Designing a minibinder against a Thermaceae nucleotidyl transferase domain

A phenylalanine set between glycines in a loop is the most distinctive residue of this site on the target, a polymerase nucleotidyl transferase domain-containing protein from Thermaceae. Around it lie strands and helices bearing aromatic, aliphatic and acidic side chains. The binder is a helical miniprotein of 80 residues. All structures and binding effects here are computed predictions, and none has been measured.

Target sequence: MTRVFRFDPKARLKEVAEAARALGERPEVLAVVLFGSLARGEATAFSDADLLVLLRETPLPFPERLVRYRPEGVRRVEVFPYTLSEALEGLKGGFGVVPAALREGRVLFEREGAWEALRRLA

Starting binder sequence: QPNLSLKQTKEYFYQQYLFEKSKEELKKIREMDYKTFKEKFIELLAKYGFDVSNLKEEYIKKIEKYYKAFKEIVEKKLNQ

Structure prediction before any mutation:
Amino acid sequence: MTRVFRFDPKARLKEVAEAARALGERPEVLAVVLFGSLARGEATAFSDADLLVLLRETPLPFPERLVRYRPEGVRRVEVFPYTLSEALEGLKGGFGVVPAALREGRVLFEREGAWEALRRLA
Amino acid sequence: QPNLSLKQTKEYFYQQYLFEKSKEELKKIREMDYKTFKEKFIELLAKYGFDVSNLKEEYIKKIEKYYKAFKEIVEKKLNQ
């Protein structure tokens, strides 16, 4: 009867990493990078897991990508699906989530060295 | 239609106003005051499923922070 609601960040990271691997099964997904409070070790049980999803070029507008790249079977995951060109623009301009993901991000999936290449252009 | 969080709405808003903009376009965008920014931001929130009928003060404070960051980005891009 002393069970206290406890947040287990290792179990949460494993859950999020499994979701990232599932996203990476799609060939247009170049990288999945965890950032935000969970990446910084500051998450609580109610914190979102913030995922930058780096994509090949696509004509899909941002809101439609949110439907396509929503991980299933996992709660409190926010995805930020950016093409490589959009990520470069955010990096160059110093705006959006890309600079934060480059500073603090944990790479959960990567294809073709795409995230490392983006990091070198920083 | 997808539901966008506050942070996802900010990212989409920034994309619409800051991505691939000329200096002339950025000079016009720089004229956007907080009142206009907040109105357009709340409209975008409502469009994508966020309940805007009674925004908590914490969300209002975040929108103000997003405006300040937006203005800083515009100034940096104009000074490059």
């Amino acid at each position: 009867m002393t069970r206290v609601f406890r947040f287990d960040p290792k179990a949460r990271l494993k859950e999020v990493a499994e979701a990232a691997r599932a996203l990476g099964e799609r060939p247009e997904v170049l990288a999945v990078v965890l950032f935000g409070s969970l990446a910084r070790g500051e998450a609580t049980a109610f914190s979102d897991a913030d995922l930058l999803v780096l994509l090949r070029e696509t004509p899909l507008p941002f809101p439609e990508r949110l439907v396509r790249y929503r991980p299933e079977g996992v709660r409190r995951v926010e995805v930020f699906p950016y093409t490589l060109s959009e990520a470069l623009e955010g990096l160059k301009g110093g705006f959006g989530v890309v600079p934060a993901a480059l500073r603090e991000g944990r790479v959960l999936f990567e294809r073709e060295g795409a995230w490392e290449a983006l990091r070198r252009l920083a | 239609q997808p539901n966008l969080s506050l942070k996802q709405t900010k990212e989409y808003f920034y994309q619409q106003y800051l991505f691939e903009k000329s200096k002339e376009e950025l000079k016009k965008i720089r004229e956007m005051d907080y009142k206009t920014f907040k109105e357009k931001f709340i409209e975008l929130l409502a469009k994508y499923g966020f309940d805007v009928s009674n925004l908590k003060e914490e969300y209002i404070k975040k929108i103000e922070k997003y405006y300040k960051a937006f203005k800083e980005i515009v100034e940096k891009k104009l000074n490059q």

In the starting model, the binder's first helix runs from the target's strand residues D50, F80 and Y82 to the loop carrying F95. The binder's N-terminal loop lies against the target's P63, L66 and V67, while its fourth helix meets the target's F95 and E89. Each step makes one change to the running best, initially the starting design, and is judged against it.

Step 1. What does Q8N, in the binder's first helix, do? Result: Predicted binding is reduced, so the change is dropped. Q8 rests against the target's L66 and F80 and hydrogen bonds to the backbone of V79. Asparagine, one carbon shorter, keeps that bond and the L66 contact, but trades F80 for F62 and E78. Losing touch with the F80 ring is a plausible cost.

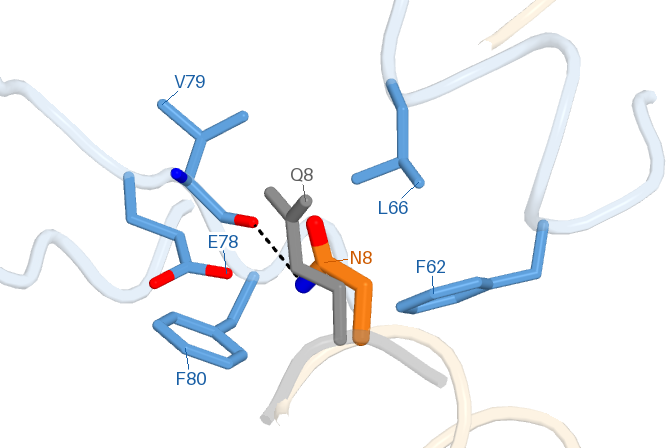
Q8N is shown with target residues F62, L66, E78, V79 and F80, with the old side chain in gray, the new one in orange and the target's residues in blue. These views use one predicted model apiece and draw its polar contacts as dashes; the text goes by what most predictions agree on, which may be fewer bonds.

Step 2. How does E11D, a turn further along that helix, fare? Result: It is predicted to impair binding and is not kept. E11 touches the target's F80, Y82, G96 and V97, and hydrogen bonds to Y82 and the backbone of V97. Aspartate retains only its interactions with F80 and Y82. A carboxylate held closer to the helix may be poorly placed between the target's strand and loop.

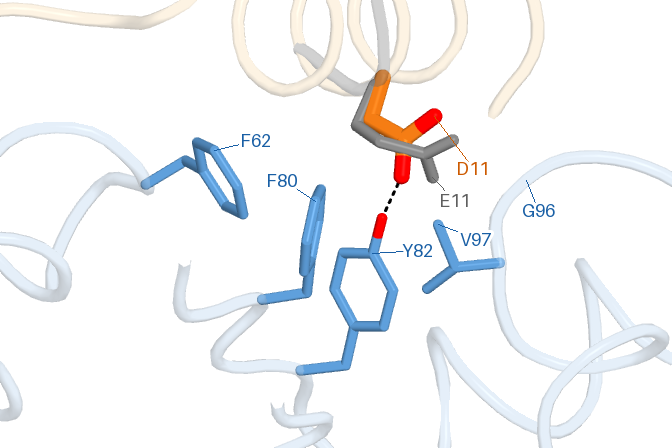
E11D is shown with target residues F80, Y82, G96 and V97.

Step 3. What follows from Y14E, also in the first helix? Result: Predicted binding is unchanged, and the tyrosine stays. Its ring lies against the target's F95, whereas glutamate gives up that contact and hydrogen bonds to the backbone of G96. The polar interaction may roughly repay the lost aromatic packing.

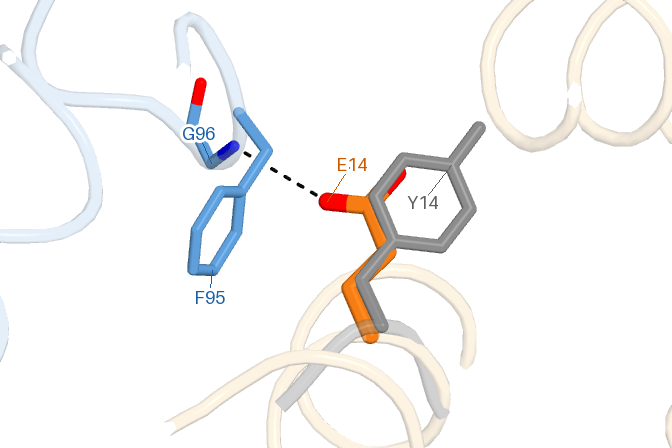
Y14E is shown beside the target's F95 and G96.

Step 4. What is the effect of I73S, in the binder's fourth helix? Result: Predicted binding is improved, and this design becomes the running best. Both isoleucine and serine touch the target's F95, but with serine present the binder's Y14 also reaches the target's G96. The smaller side chain may let the glycine-rich loop settle more snugly against the binder.

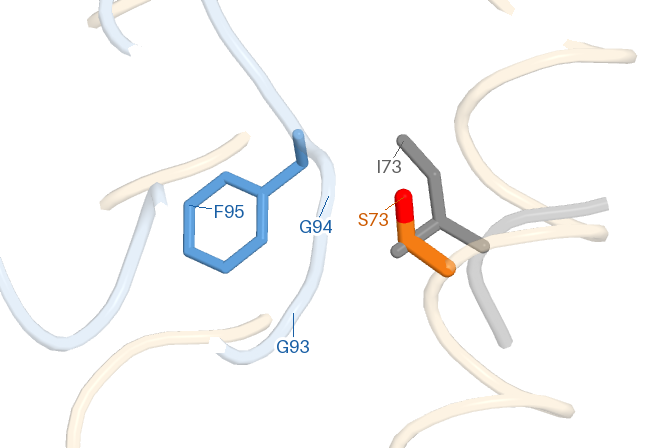
I73S is shown with the target's G93, G94 and F95.

Step 5. Does K7R, early in the first helix, make a difference? Result: The change is predicted to be harmless, but brings no gain and is not adopted. K7 forms a salt bridge with the target's D50 and leans on F80. Arginine does both and adds salt bridges to D48 and E78. Ion pairs at a surface must compete with water, which may be why the extra ones count for little.

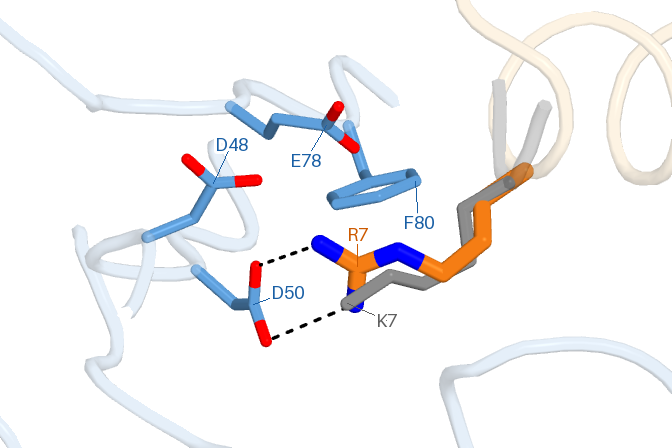
K7R is shown with target residues D48, D50, E78 and F80.

Step 6. What happens with Q15M, in the first helix? Result: Predicted binding stays about the same, so glutamine remains. In the running best, Q15 hydrogen bonds to the target's E86. Methionine replaces that bond with packing against F62, Y82 and E86, apparently an even exchange.

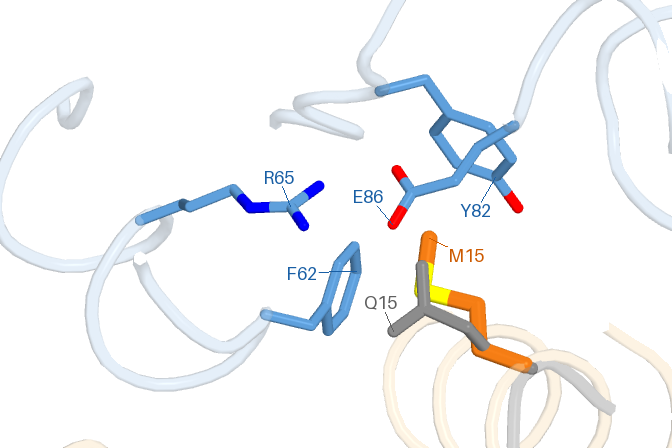
Q15M is shown with the target's F62, Y82 and E86.

Step 7. How does the first helix take E11F? Result: This design is expected to be a much weaker binder and is discarded. Phenylalanine touches the target's F62 and Y82, but loses F80, G96, V97 and both of the glutamate's hydrogen bonds. The binder's Y14 also leaves the target's G96, and its E20 loses a backbone hydrogen bond to the target's E89. Such widespread losses suggest that the ring is too bulky and disturbs how the helix sits.

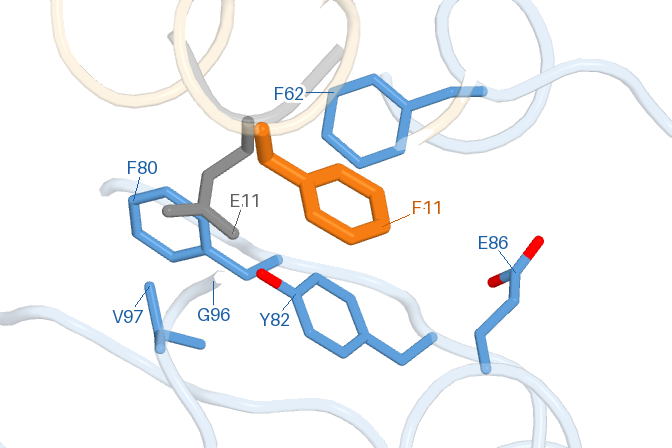
E11F is shown with target residues F62, F80, Y82, G96 and V97.

Step 8. What does Q15H do in the same helix? Result: Predicted binding is essentially unchanged, and the running best stands. Like glutamine, histidine hydrogen bonds to the target's E86, and it also presses against that residue. The binder's S73 gains a hydrogen bond to the target's G94 backbone, but the two polar side chains at position 15 seem to do much the same job.

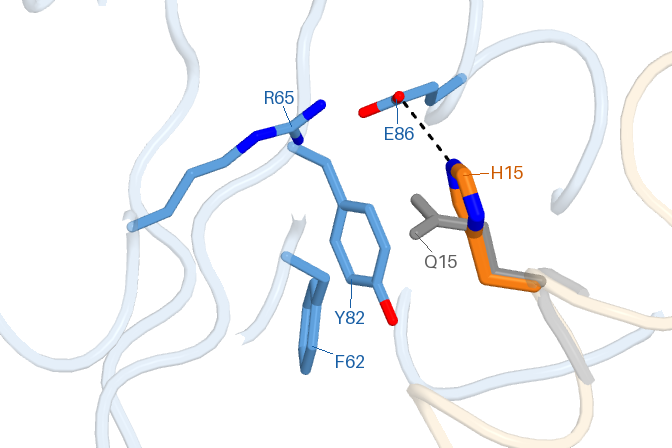
Q15H is shown with the target's F62, Y82 and E86.

Step 9. What does E11D do now that the binder carries S73? Result: It is again predicted to be harmful and is dropped. This time aspartate keeps both hydrogen bonds, to the target's Y82 and V97 backbone, and touches F80 and G96, though it no longer packs against Y82 or V97. The binder's S73 and K77 gain contacts with the target's G93, while its E20 loses the bond to E89. Retaining both bonds at position 11 is evidently not enough, perhaps because the shorter acid needs the surroundings to shift.

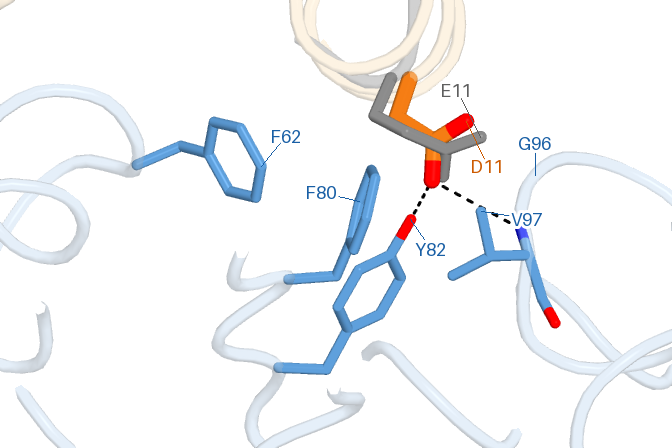
E11D is shown among the target's F80, Y82, G96 and V97.

Step 10. What comes of K77L, in the fourth helix? Result: There is no clear change in predicted binding, and lysine stays. Leucine gives up the salt bridge to the target's E89 and lies against G93 and F95. Nearby, the binder's S73 and Q80 gain contacts with the target's G93 and K92, while its E20 loses the bond to E89. The new contacts may offset the lost ones.

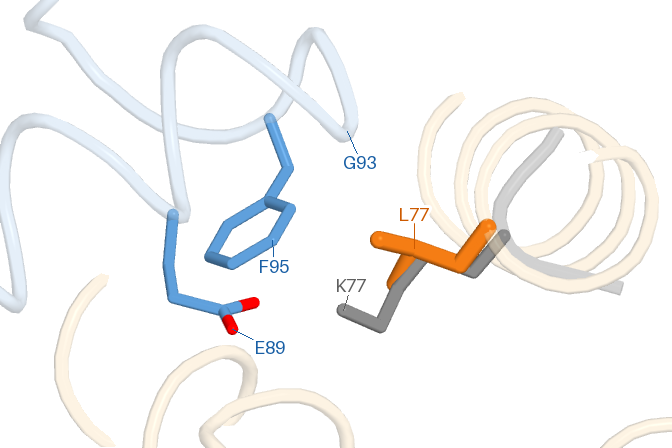
K77L is shown with the target's E89, G93 and F95.

Step 11. How does E11W fare in the first helix? Result: It is predicted to impair binding severely and is not kept. Tryptophan reaches the target's F62, Y82, F95 and G96, but loses F80, V97 and the glutamate's hydrogen bonds. As with phenylalanine, the binder's Y14 comes away from the target's G96. A large ring probably crowds this spot, however many aromatic neighbours it finds.

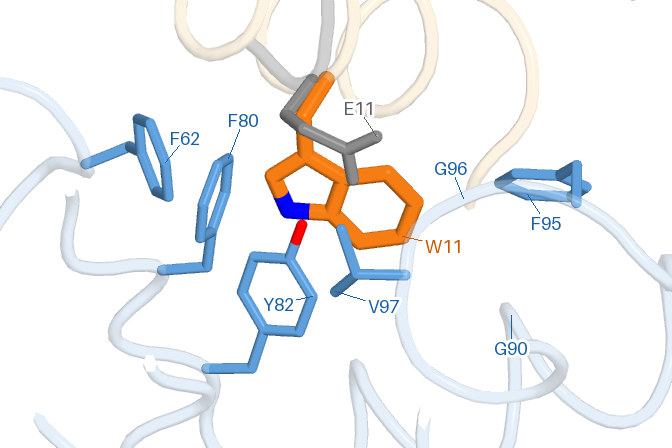
E11W is shown with target residues F62, F80, Y82, F95, G96 and V97.

Step 12. And what of E11V at that position? Result: Predicted binding is about unchanged, and glutamate is retained. Valine makes neither hydrogen bond, but nestles against the target's F62, F80 and Y82, while the binder's K7 picks up the target's V97. The bonds are therefore dispensable in at least one setting. A compact nonpolar group may make up for them by fitting among the rings without crowding them.

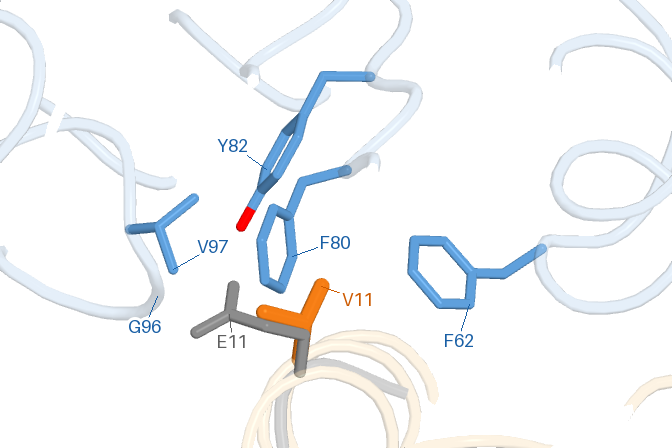
E11V is shown with target residues F62, F80, Y82, G96 and V97.

Step 13. Does E20N, in the loop after the binder's first helix, matter? Result: It is predicted to be harmless, with no advantage that would carry it forward. Both residues hydrogen bond to the target's E89 through their own backbone, which likely explains why the side chain can be swapped.

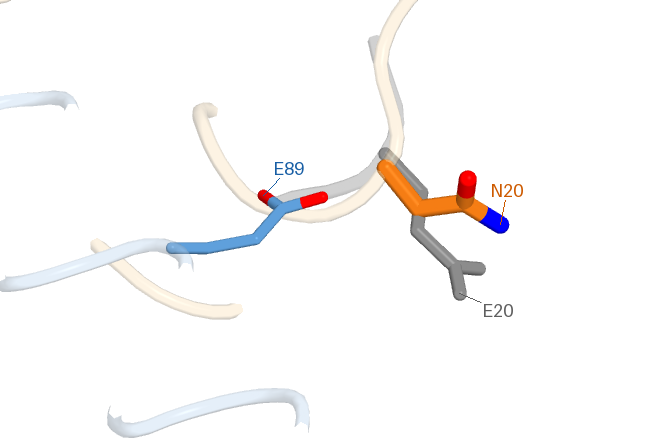
E20N is shown beside the target's E89.

Step 14. What does Q8N do in the first helix with S73 in place? Result: Once more the design is expected to be a weaker binder, and Q8 stays. Asparagine keeps the hydrogen bond to the target's V79 backbone and touches L66 and E78, and the binder's Q15 gains a contact with the target's Y82. The F80 contact is again missing, which supports the reading of step 1.

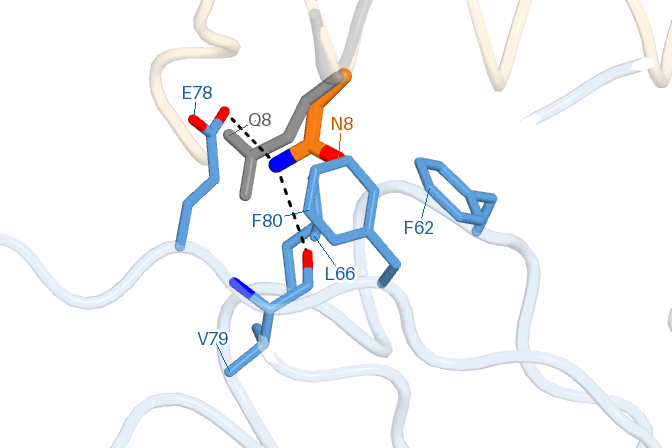
Q8N is shown among the target's L66, E78, V79 and F80.

Step 15. What is the effect of K10E, in the first helix? Result: Predicted binding is sharply reduced, and the change is dropped. K10 only grazes the target's G96 and V97, and glutamate makes no lasting contact with the target, so the contacts do not explain a loss this large. One possibility is that reversing the charge brings longer-range repulsion from the target's acidic residues.

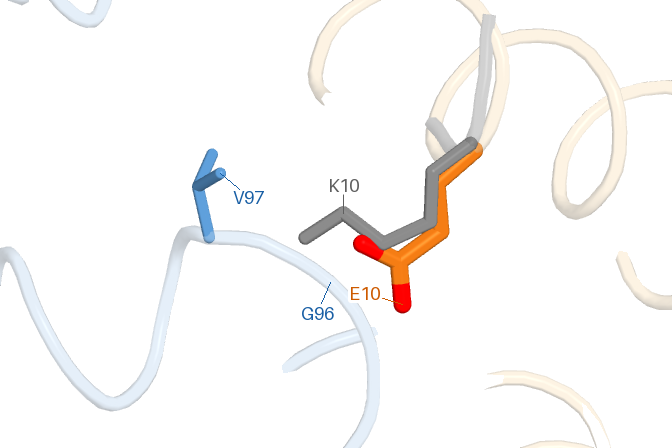
K10E is shown with the target's G96 and V97.

Step 16. How does E11M, at the neighbouring position, fare? Result: It is predicted to be very harmful and is set aside. Methionine keeps the glutamate's packing against the target's F80, G96 and V97, but loses both hydrogen bonds and all contact with Y82. It may take up the room of a long side chain while offering neither glutamate's polar anchoring nor valine's compact fit.

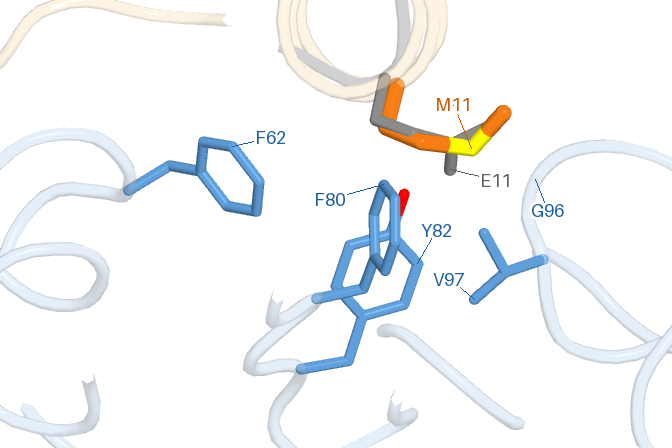
E11M is shown with target residues F80, Y82, G96 and V97.

Step 17. What happens with Q8L, in the first helix? Result: Predicted binding holds level, so the running best is unaltered. Leucine cannot hydrogen bond to the target's V79, but touches F62, L66, E78 and F80, while the binder's L4 slips off L66. Asparagine keeps the bond and loses F80, and leucine does the reverse, so the F80 contact appears to matter more.

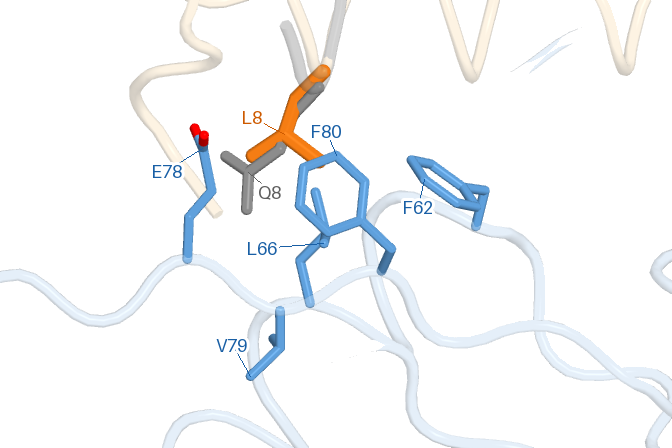
Q8L is shown with target residues F62, L66, E78, V79 and F80.

Step 18. What does Q15L do, further along that helix? Result: It is predicted to improve binding, and the design becomes the running best. Leucine exchanges the hydrogen bond to the target's E86 for packing against F62, Y82 and E86. The binder's F19 also reaches the target's S85, though its E20 now sits near the like-charged E89. Methionine touches the same three residues without a predicted gain, so the contacts alone do not explain the difference. Leucine's branched, less flexible side chain may fit better or lose less freedom on binding.

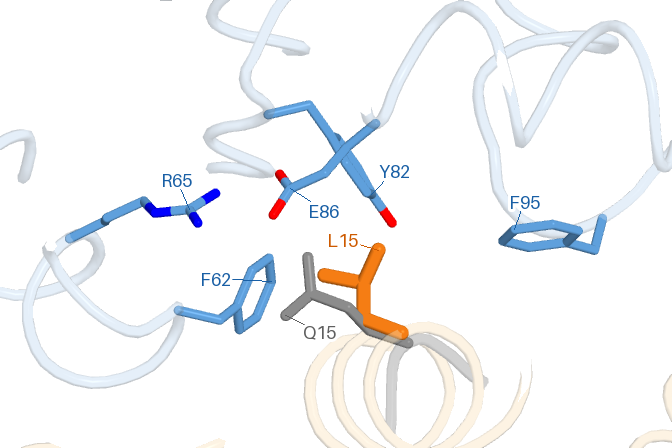
Q15L is shown with the target's F62, Y82 and E86.

Step 19. What follows from K77E, in the fourth helix? Result: Predicted binding is roughly unchanged, and lysine is kept. K77 pairs with the target's E89 and touches F95, whereas glutamate puts a like charge near E89 and touches G93. The binder's E20 is no longer close to E89, and its Q80 meets the target's K92, which may compensate. Together with K77L, this suggests that the salt bridge contributes little.

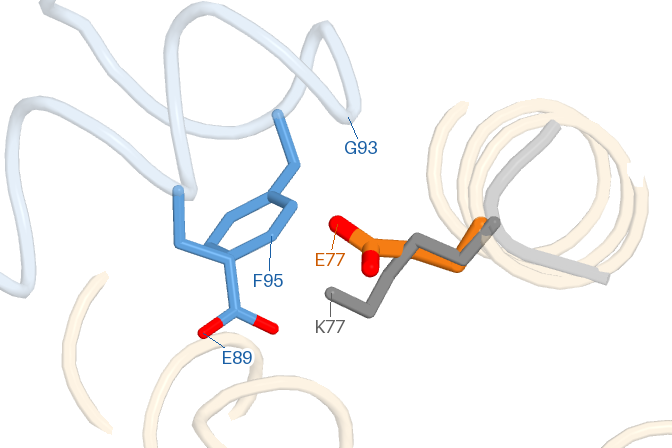
K77E is shown with the target's E89, G93 and F95.

The best design overall is that of step 18, carrying Q15L/I73S. It is expected to be a much stronger binder than the starting design, and its interface is modelled with confidence.

Final binder sequence: QPNLSLKQTKEYFYLQYLFEKSKEELKKIREMDYKTFKEKFIELLAKYGFDVSNLKEEYIKKIEKYYKAFKESVEKKLNQ

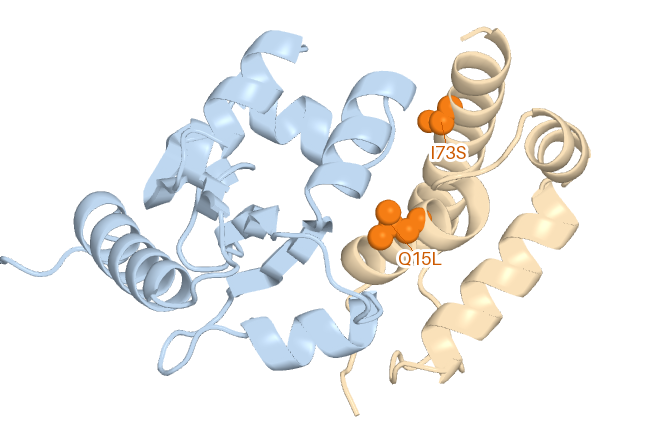
The whole final complex is shown with the target in pale blue, the binder in pale orange and the side chains that differ from the start as orange spheres.

The predictions favor a binder whose first helix fits closely over the target's F62, F80 and Y82. Binder position 8 does best with a side chain that reaches F80, either glutamine or leucine. Position 11 takes glutamate, bonded to the target's Y82 and V97 backbone, or a compact valine. At position 15, leucine is preferred over glutamine, histidine and methionine. Around the target's F95, the predictions favor a small serine over isoleucine at binder position 73, with the binder's Y14 and L18 also against the ring. The binder's P2, L4, Y12 and Y48 cover the target's helical patch from F62 to V67, but their importance is untested.

Other positions look more tolerant: lysine or arginine at binder position 7, tyrosine or glutamate at 14, glutamate or asparagine at 20, and lysine, leucine or glutamate at 77. Extra salt bridges from position 7 bring no predicted gain. The predictions argue against asparagine at 8 and aspartate at 11, and most strongly against phenylalanine, tryptophan or methionine at 11 and against replacing the lysine at 10 with glutamate, even though that lysine hardly meets the target.